# Designing an antibody Fv against ribosomal protein uL23

The target was large ribosomal subunit protein uL23 from Gammaproteobacteria.

Target sequence: MKTELYSIIKSPYLTEKVSSLMGESNQYAFKVDINATKLQVKKAIEGYFSVDVEDVNIIKVKGKTKRSRYRIRKKSDWKKAYVKLADGQSIEVTSE

Starting Fv, with VH and VL each numbered sequentially: VH: EVQLVESGGGLVQPGGSLRLSCAASGFTFRDYKMHWVRQAPGKGLEWVGLIIAMFRYLIYDPKFQDRATISADNSKNTAYLQMNSLRAEDTAVYYCARGPGGYLDYWGQGTLVTVSS VL: DIQMTQSPSSLSASVGDRVTITCRASRDIYDNLNWYQQKPGKAPKVLIYYASNLAEGVPSRFSGSGSGTDYTLTISSLQPEDFATYYCLQDRRNPATFGQGTKVEIK

Backbone model:
């Protein structure tokens, strides 16, 4: 059985900066599995949305340390991926 | 084990509407593409559309765009196909199928819709 | 939309025969071609995905090949349980599209 591509993409990642990138350069952002590679992200997006991915940039984001009453917690590291689609293609996704 | 069970088929008069259900189990429903495919008696397979619940992503074959609505309820692990303005040529077995990516790996057994006066 | 042309539409063969079925896409689908088997009264079952990968539990007498626009399903030695209708499907571009099917019948 082929590795499950759905496990690579965790959720859409929508911020004001990302919304600007979508309008300017046809790029989309996703939270992805911490162990994901560029190739895995490319294949997952192409398989989910049946689009052509021209480029993938992955950024690992360190989890922030959060202090609560009598202890310190560190949030998990995570990855985000910026995905550029071929001209004339789009993905309309939302969270919630 | 992955299971998909379609329901909601039956006899409908022309011009009527019907809502089909696809109850899923054995996997994380919100993560998969859920496809609807139909097959008229003695004919080939015809793709209707899909939903990915995690992204609220919907695609339809243009032939059905104006009279079909696909939806999902993640709390019930169920996908739905609403068909309106039914005609005799819509008589078919309707399948749901799961897609982990670029193919349909598990299918339900189908539910028959008969459109007849 | 990408059109899938499957040939032949039907064929007759004997147990032990080598059978080939072809699908041609109207444009490059970059190996996003899947093969399904369907027996009367049953749901389709995946045989081959991504042009050449054998699905779990499928006998090794089934194989897929091809690239670009031309793809082939081969059954190296036909068995009694292989008499069925076979479909190809592309999922490179929405809407996904099936070929019209190939019915494999006993000779």
């Amino acid at each position: 059985m082929k590795t499950e591509l759905y496990s690579i993409i965790k959720s859409p990642y929508l911020t004001e900066k990302v919304s600007s990138l979508m309008g300017e350069s046809n790029q989309y952002a996703f939270k992805v599995d911490i162990n994901a590679t560029k190739l895995q992200v490319k294949k997952a997006i192409e398989g989910y949305f049946s689009v052509d991915v021209e480029d993938v940039n992955i950024i690992k984001v360190k989890g922030k340390t959060k202090r609560s009453r009598y202890r310190i917690r560190k949030k998990s590291d995570w990855k985000k991926a910026y995905v550029k689609l071929a001209d004339g293609q789009s993905i309309e996704v939302t969270s919630e | 084990e992955v299971q998909l069970v379609e329901s909601g088929g039956g006899l409908v008069q022309p011009g009527g509407s019907l809502r089909l259900s696809c109850a899923a189990s054995g996997f994380t429903f919100r993560d998969y593409k859920m496809h609807w495919v139909r097959q008229a008696p003695g004919k080939g397979l015809e793709w209707v559309g899909l939903i990915i619940a995690m992204f609220r992503y919907l695609i339809y074959d243009p032939k059905f765009q104006d009279r079909a609505t696909i939806s999902a309820d993640n709390s019930k692990n169920t996908a739905y196909l609403q068909m309106n303005s039914l005609r005799a040529e819509d008589t078919a077995v309707y399948y749901c199928a799961r897609g982990p990516g670029g193919y349909l790996d598990y299918w339900g057994q189908g539910t028959l819709v008969t459109v007849s006066s | 939309d990408i059109q899938m042309t499957q040939s032949p539409s039907s064929l007759s063969a004997s147990v032990g025969d080598r059978v080939t079925i072809t699908c041609r896409a109207s444009r490059d689908i970059y190996d996003n071609l899947n093969w399904y088997q369907q027996k009367p009264g049953k749901a389709p079952k995946v045989l081959i995905y991504y042009a050449s990968n054998l699905a779990e539990g499928v006998p090794s007498r089934f194989s897929g090949s091809g690239s670009g626009t031309d793809y082939t399903l081969t059954i190296s030695s036909l068995q009694p349980e292989d008499f069925a209708t076979y479909y190809c499907l592309q999922d490179r571009r929405n809407p996904a599209t099936f070929g019209q099917g190939t019915k494999v019948e006993i000779k």

All structures and changes in binding came from computer prediction, and none was measured in the lab.

## Design 1

The starting Fv, the first reference, received three mutations: D to F at VH position 31, K to Q at VH position 33 and R to N at VL position 93. VH D31 had a backbone hydrogen bond to target Y48. VH K33 lay against Y48 and bonded to the target backbone at G47 and Y48, while VL R93 formed a salt bridge with target D52.

The combination was predicted to impair binding severely and was dropped. The model could not place the Fv reliably. Removing two long, positive side chains may have cost polar anchors, but no single mutation could be blamed.

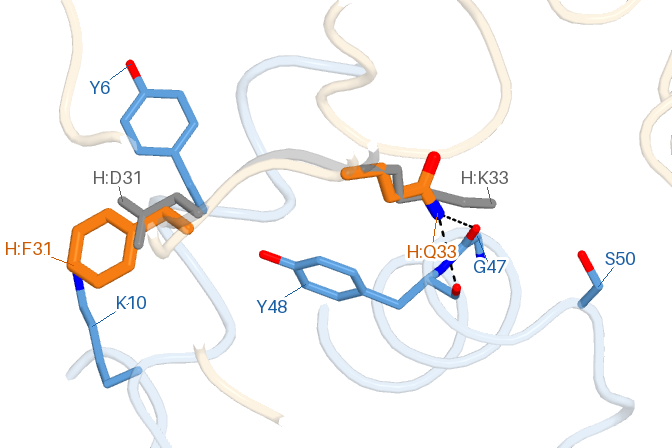
VH K33Q and D31F near target Y6, G47 and Y48, with old side chains gray, new ones orange and target residues blue. Each close-up shows one of several predicted models, with close polar atoms joined by dashes; some don't hold up in repeat predictions, and the text doesn't count them.

## Design 2

VH took Y to F at position 32, I to T at position 52 and G to N at position 101. Y32 had rested on target Y6 and hydrogen-bonded to it, I52 had leaned on target Y48, and G101 had grazed target G47.

By the model, this design was far less likely to bind, so the reference stood. No trustworthy pose emerged. The lost hydroxyl, a more polar neighbor for Y48 and reduced loop flexibility were all possible causes.

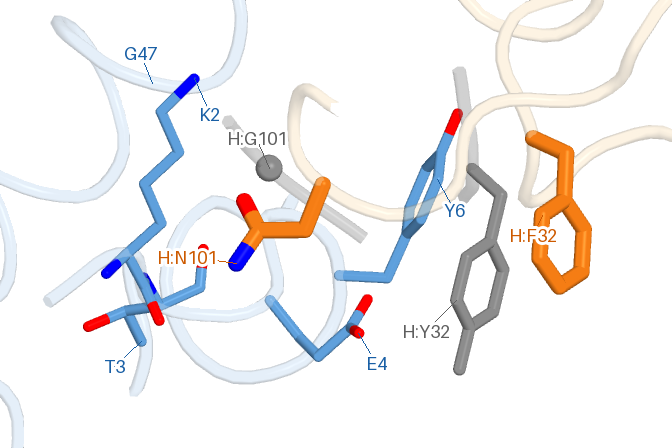
VH G101N and Y32F with target K2, T3, Y6 and G47.

## Design 3

The only mutation was P to N at VH position 100, in CDR-H3, where the proline had brushed target L5 and Y6.

A large improvement in binding was predicted, and this design became the reference. N100 itself only skimmed target K2 and T3. Elsewhere, VH R30 gained a hydrogen bond to the backbone of target K10, and VH M54 took over from VH F55 against target S11. VH K33 and Y57 lost their bonds to the target backbone at Y48 and F49, respectively. Releasing the proline's backbone constraint may have let the Fv settle differently.

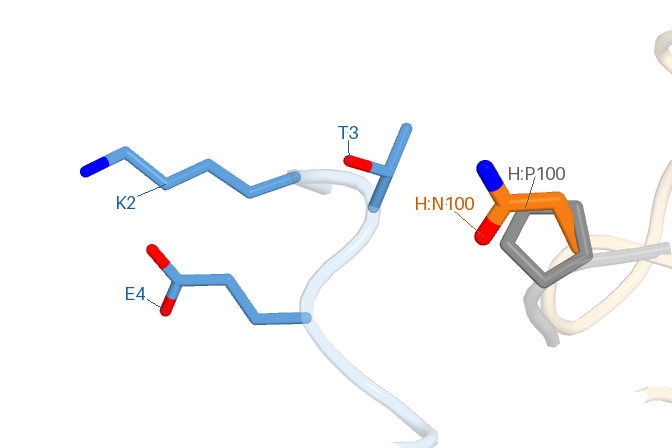
VH P100N beside target K2, T3 and E4.

## Design 4

In CDR-L3, the mutation was D to L at VL position 91. The aspartate's backbone had been hydrogen-bonded to target S50.

This was predicted to destabilize the complex greatly and was not kept. The model found no convincing arrangement of the partners. Leucine has the same backbone bonding groups, so that contact did not explain the result; an effect on loop shape was one possibility.

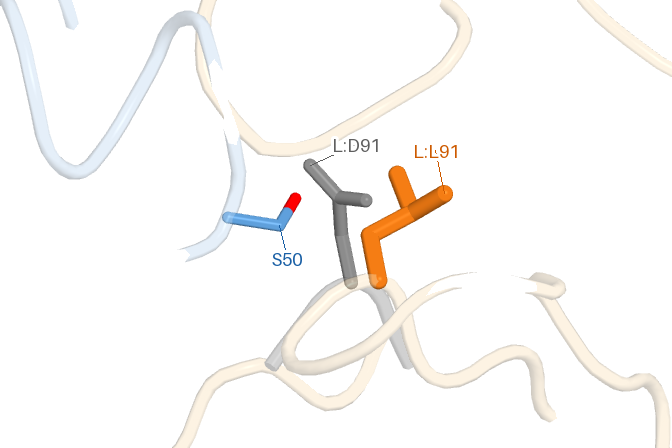
VL D91L next to target S50.

## Design 5

This design combined Y to I at VH position 32, Y to K at VH position 57 and D to L at VL position 91. VH Y32 had sat against target Y6, VH Y57 against target F49 and I91, and VL D91 had bonded to target S50 through its backbone.

Predicted binding was much impaired, and design 3 remained the reference. The pose was too uncertain to read. Lysine seemed a poor match for the hydrophobic F49 and I91, but the VL mutation had already caused a similar loss alone.

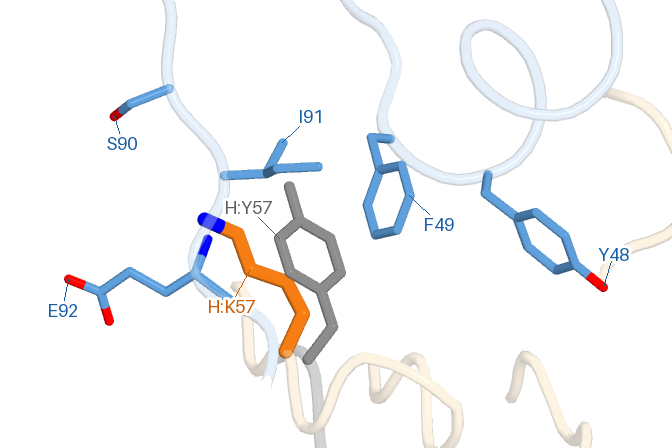
VH Y57K laid onto the earlier design's pose, with target Y48, F49 and I91.

## Design 6

The mutations were A to M at VH position 53, G to S at VH position 101 and R to E at VL position 93. VH A53 had been in slight contact with target E96, and VH G101 with target L5 and G47. VL R93 had paired with target D52.

The design was less likely to bind, by the model, and was set aside. The pose shifted. VH S101 met target K2 and L5, and VH Y57 reached target E92, but VH M53 and VL E93 found no lasting partner. VH M54 left target S11 and Y48, and VL D91 lost its bond to target S50. Putting an acid near D52 plausibly contributed.

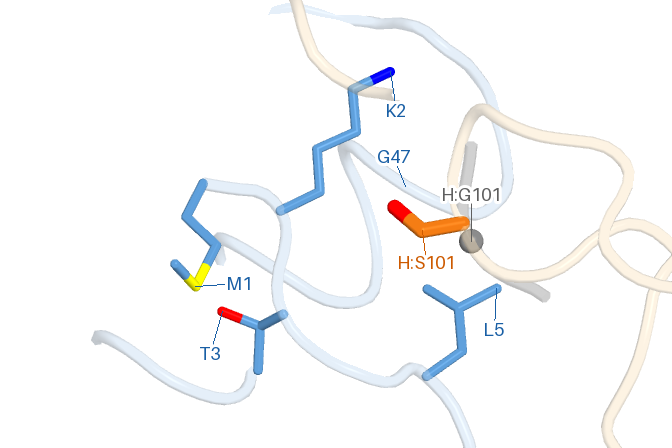
VH G101S among target K2, L5 and G47.

## Design 7

R to K at VH position 30 and I to L at VH position 52 accompanied R to D at VL position 92. VH R30 had bonded to the backbone of target K10 and formed a salt bridge with target E96. VH I52 had contacted target Y48, and VL R92 had a salt bridge to target D52.

The model predicted a strongly destabilized complex, leaving the reference unchanged. No dependable pose resulted. The new aspartate may have repelled D52, and lysine may not have reproduced arginine's spread of hydrogen bonds.

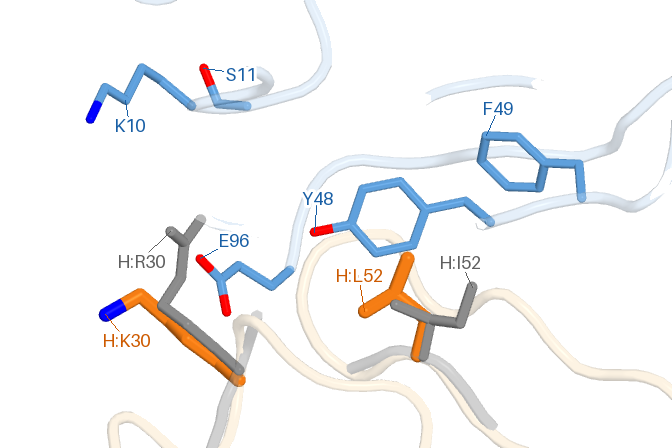
VH R30K and I52L laid onto the earlier design's pose, with target K10, Y48 and E96.

## Design 8

CDR-H1 carried one mutation, Y to H at VH position 32, where the tyrosine had rested against target Y6.

Predicted binding was essentially unchanged, and the mutation was not adopted. Histidine kept the Y6 contact, suggesting that a smaller aromatic ring could serve here.

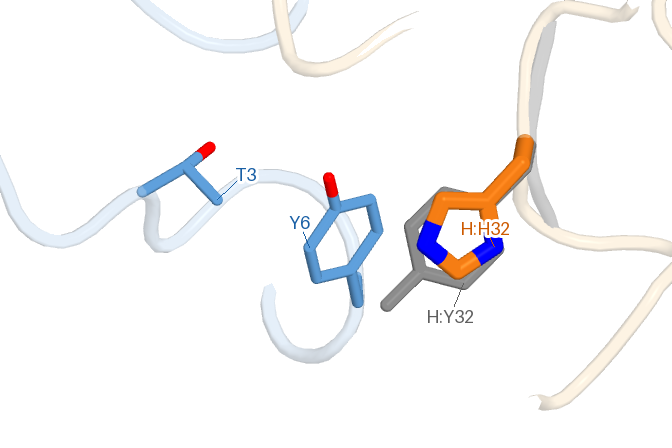
VH Y32H with target T3 and Y6.

## Design 9

D to Y at VH position 31 was joined by A to E at VL position 55 and R to Y at VL position 92. VH D31 had a backbone bond to target Y48, VL A55 had no consistent target contact, and VL R92 had paired with target D52.

Together they were predicted to stabilize the complex, and all three entered the new reference. VH Y31 kept the backbone bond and added contact with target Y6. VL E55 formed a salt bridge with target K2, while VL Y92 only grazed target S50 and D52. The aromatic contact and new charge pair may have outweighed the lost bridge, though their shares were unknown.

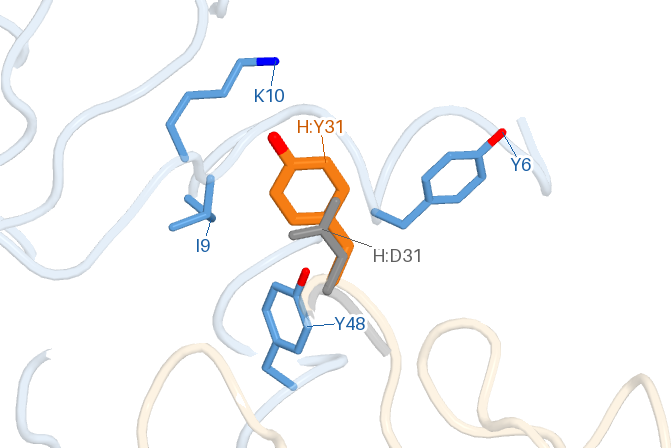
VH D31Y near target Y6, K10 and Y48.

## Design 10

The mutation was Y to W at VH position 31. The tyrosine had lain against target Y6, with its backbone bonded to target Y48.

Binding became far less likely, by the model, so tyrosine stayed. W31 preserved the backbone bond but not the Y6 contact. Although VL Y92 gained a hydrogen bond to target D52, VH R30 lost its bonds to target K10 and E96, and VH M54 left K10. The bulkier ring probably disturbed these neighbors.

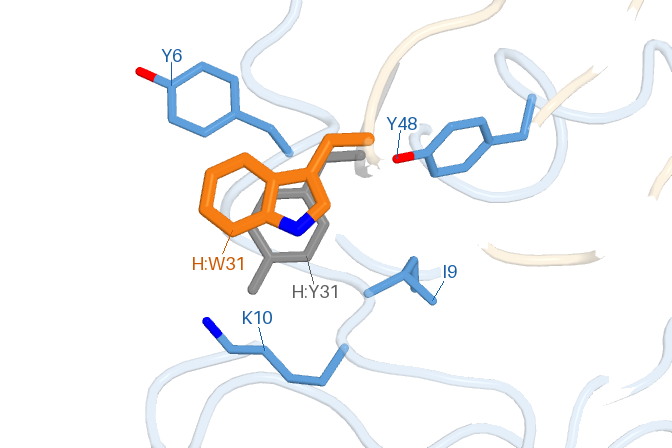
VH Y31W near target Y6, K10 and Y48.

## Design 11

This design had Y to V at VH position 31, A to R at VH position 53 and D to F at VL position 91. VH Y31 had contacted target Y6 and Y48, VH A53 had brushed target E96, and VL D91 had a backbone bond to target S50.

The predicted stability hardly moved, and design 9 remained the reference. VH V31 and VL F91 both kept their backbone bonds. V31 gave up Y6, which VH N100 now touched. VH R53 formed a salt bridge with E96 as framework residue VH N74 lost its bond there. Gains and losses may have canceled. VL position 91 evidently did not require aspartate in this setting.

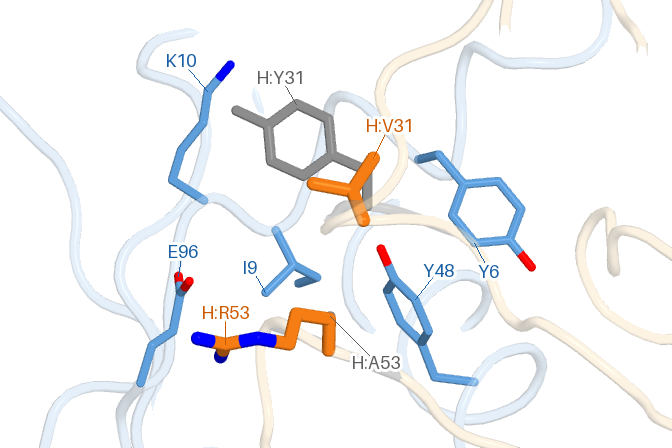
VH Y31V and A53R with target Y6, Y48 and E96.

## Design 12

In CDR-H2, the mutation was M to L at VH position 54. The methionine had nestled among target I9, K10, S11 and Y48.

It was predicted to impair binding and was discarded. Leucine held only K10. VH R30 also lost its bonds to K10 and target E96, and VH R56 left target S95. Methionine's flexible, unbranched chain probably fitted this site better than a branched one.

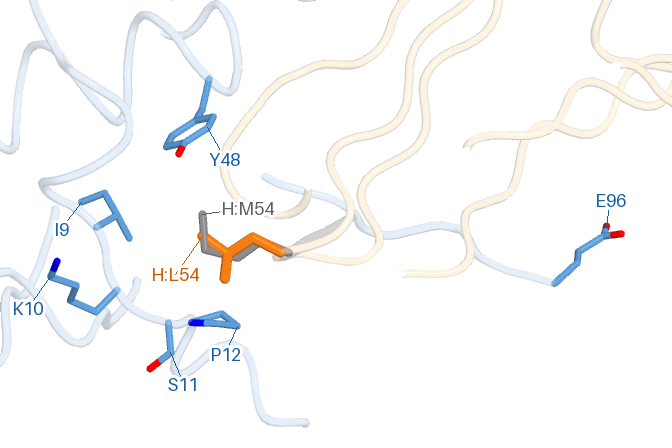
VH M54L among target I9, K10, S11 and Y48.

## Design 13

Y to L at VH position 32 and I to F at VH position 52 came with N to G at VL position 94. VH Y32 had rested on target Y6 and VH I52 on target Y48, while VL N94 had skimmed target F49 and S50.

A major destabilization was predicted, and none was retained. The model could not settle on a pose. Crowding at Y48, a lost aromatic ring or a looser CDR-L3 could each have contributed.

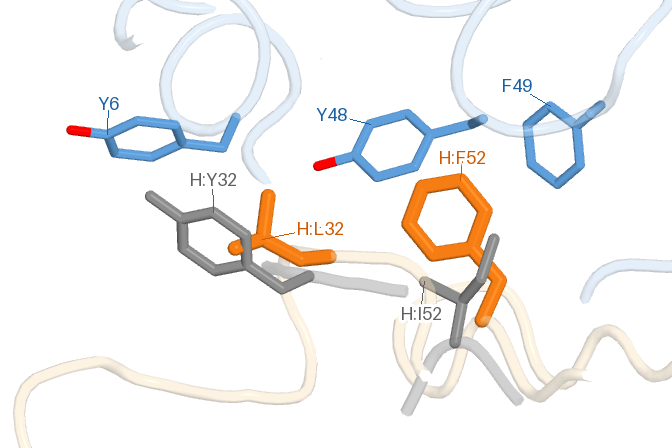
VH I52F and Y32L laid onto the earlier design's pose, with target Y6, Y48 and F49.

## Design 14

VH received Y to H at position 32, I to V at position 52 and M to L at position 54. Y32 had touched target Y6, I52 target Y48, and M54 target I9, K10, S11 and Y48.

By the model, this design was less likely to bind, and the reference held. H32 and V52 preserved their contacts, but L54 kept only K10, and VH R30 and R56 lost the same contacts as in design 12. That resemblance pointed to the leucine as the main cause.

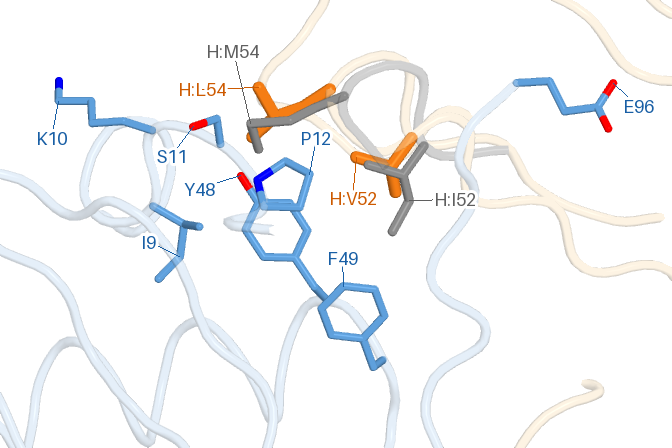
VH M54L and I52V with target I9, K10, S11 and Y48.

## Design 15

The mutations were I to K at VH position 52, R to K at VH position 56 and Y to R at VL position 92. VH I52 had leaned on target Y48, VH R56 had lain along target S95 and E96, and VL Y92 had grazed target S50 and D52.

Predicted binding was sharply impaired, so the design was dropped. No reliable placement was found. VL R92 had been tolerated earlier, which cast suspicion on the lysines, particularly the charge introduced at the hydrophobic contact with Y48.

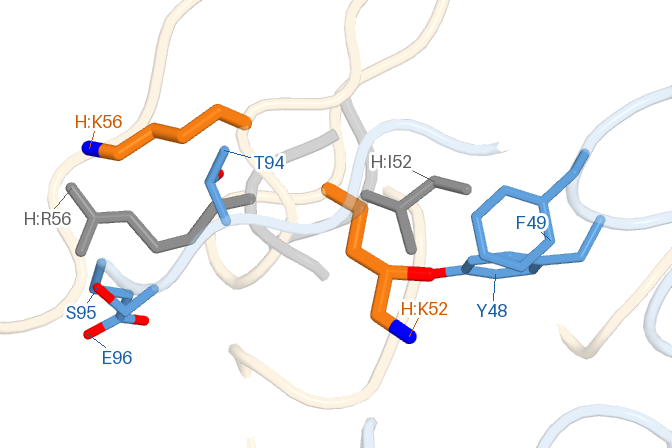
VH R56K and I52K with target Y48, S95 and E96.

## Design 16

R to H at VH position 30 was combined with Y to T at VL position 92 and R to Q at VL position 93. VH R30 had bonded to target K10 and E96, and VL Y92 had brushed target S50 and D52. VL R93 had bonded to the S50 backbone and paired with D52.

The model rated this design much less likely to bind, and it was not carried forward. VH H30 and VL Q93 made no persistent contacts, and VL T92 only skimmed S50. VH M54 left target K10 and S11, and VH F55 left target V93. Losing both arginine anchors probably loosened the interface.

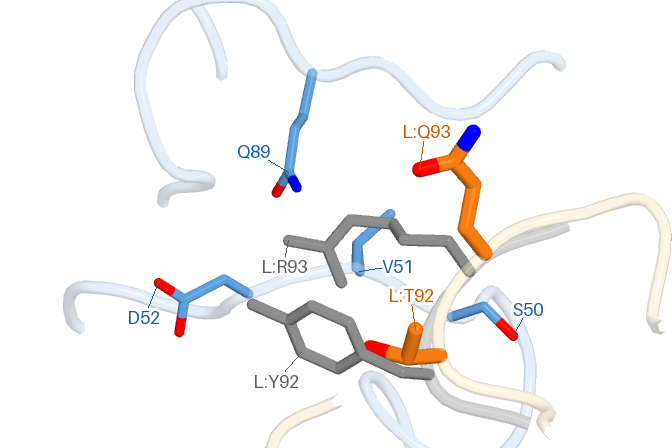
VL R93Q and Y92T near target S50, V51 and D52.

## Design 17

The mutation was G to H at VH position 102, a CDR-H3 site without a consistent target contact.

No appreciable change in binding was predicted, and the reference was kept. H102 lay against target G47, and VL D91 gained a hydrogen bond to target S50. The site seemed to have room for a side chain, but the extra contacts brought no clear benefit.

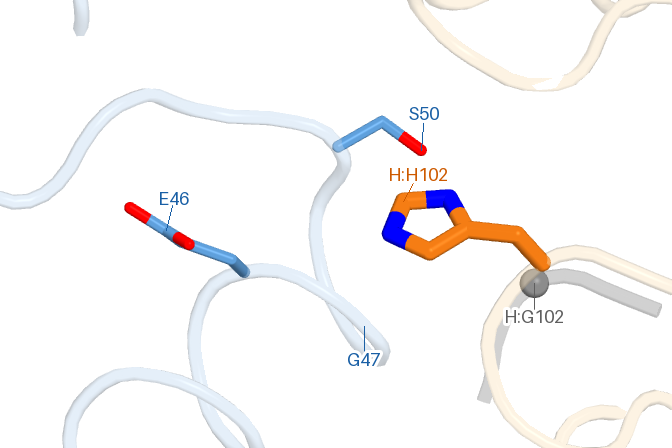
VH G102H beside target E46, G47 and S50.

## The final design

Design 9 was the best overall, carrying VH D31Y and P100N with VL A55E and R92Y. By the model, it was far more likely to bind than the starting Fv, although its interface was predicted with only moderate confidence.

Final sequence: VH: EVQLVESGGGLVQPGGSLRLSCAASGFTFRYYKMHWVRQAPGKGLEWVGLIIAMFRYLIYDPKFQDRATISADNSKNTAYLQMNSLRAEDTAVYYCARGNGGYLDYWGQGTLVTVSS VL: DIQMTQSPSSLSASVGDRVTITCRASRDIYDNLNWYQQKPGKAPKVLIYYASNLEEGVPSRFSGSGSGTDYTLTISSLQPEDFATYYCLQDYRNPATFGQGTKVEIK

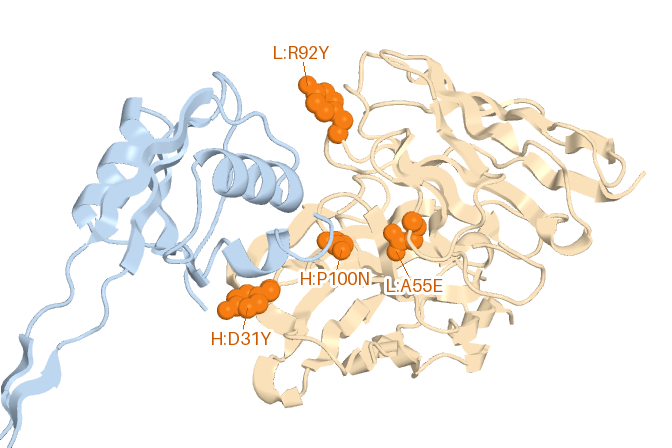
The final complex, with the target pale blue, the Fv pale orange and side chains that differ from the start as orange spheres.

## What the predictions favored

The modelled interface centered on hydrophobic contacts from CDR-H2. VH I52 and K33 lay against target Y48, and VH Y57 against target F49 and I91. VH F55, never mutated, contacted target I9, P12, F30, Y48, F49 and V93 and shared a backbone bond with T94. The predictions favored flexible methionine over leucine at VH 54 and, less certainly, a compact hydrophobic residue at VH 52.

Target Y6 suited modest aromatic rings: tyrosine at VH 31, and tyrosine or histidine at VH 32. Asparagine at VH 100, bonded to the target K2 backbone in the final model, was strongly favored over proline.

Complementary charges surrounded this core: VH R30 with target E96, VL R93 with target D52 and VL E55 with target K2. Every design replacing either arginine was predicted to impair binding, though always alongside other mutations, and E55 was never tested alone.

The clearest substitutions to avoid were tryptophan at VH 31, leucine at VH 54 and leucine at VL 91. Combined mutations also argued against acids facing target D52 and lysine at VH 52. Added contacts alone did not ensure better predicted binding, and the predictions favored keeping VH R30 and M54 engaged around target K10.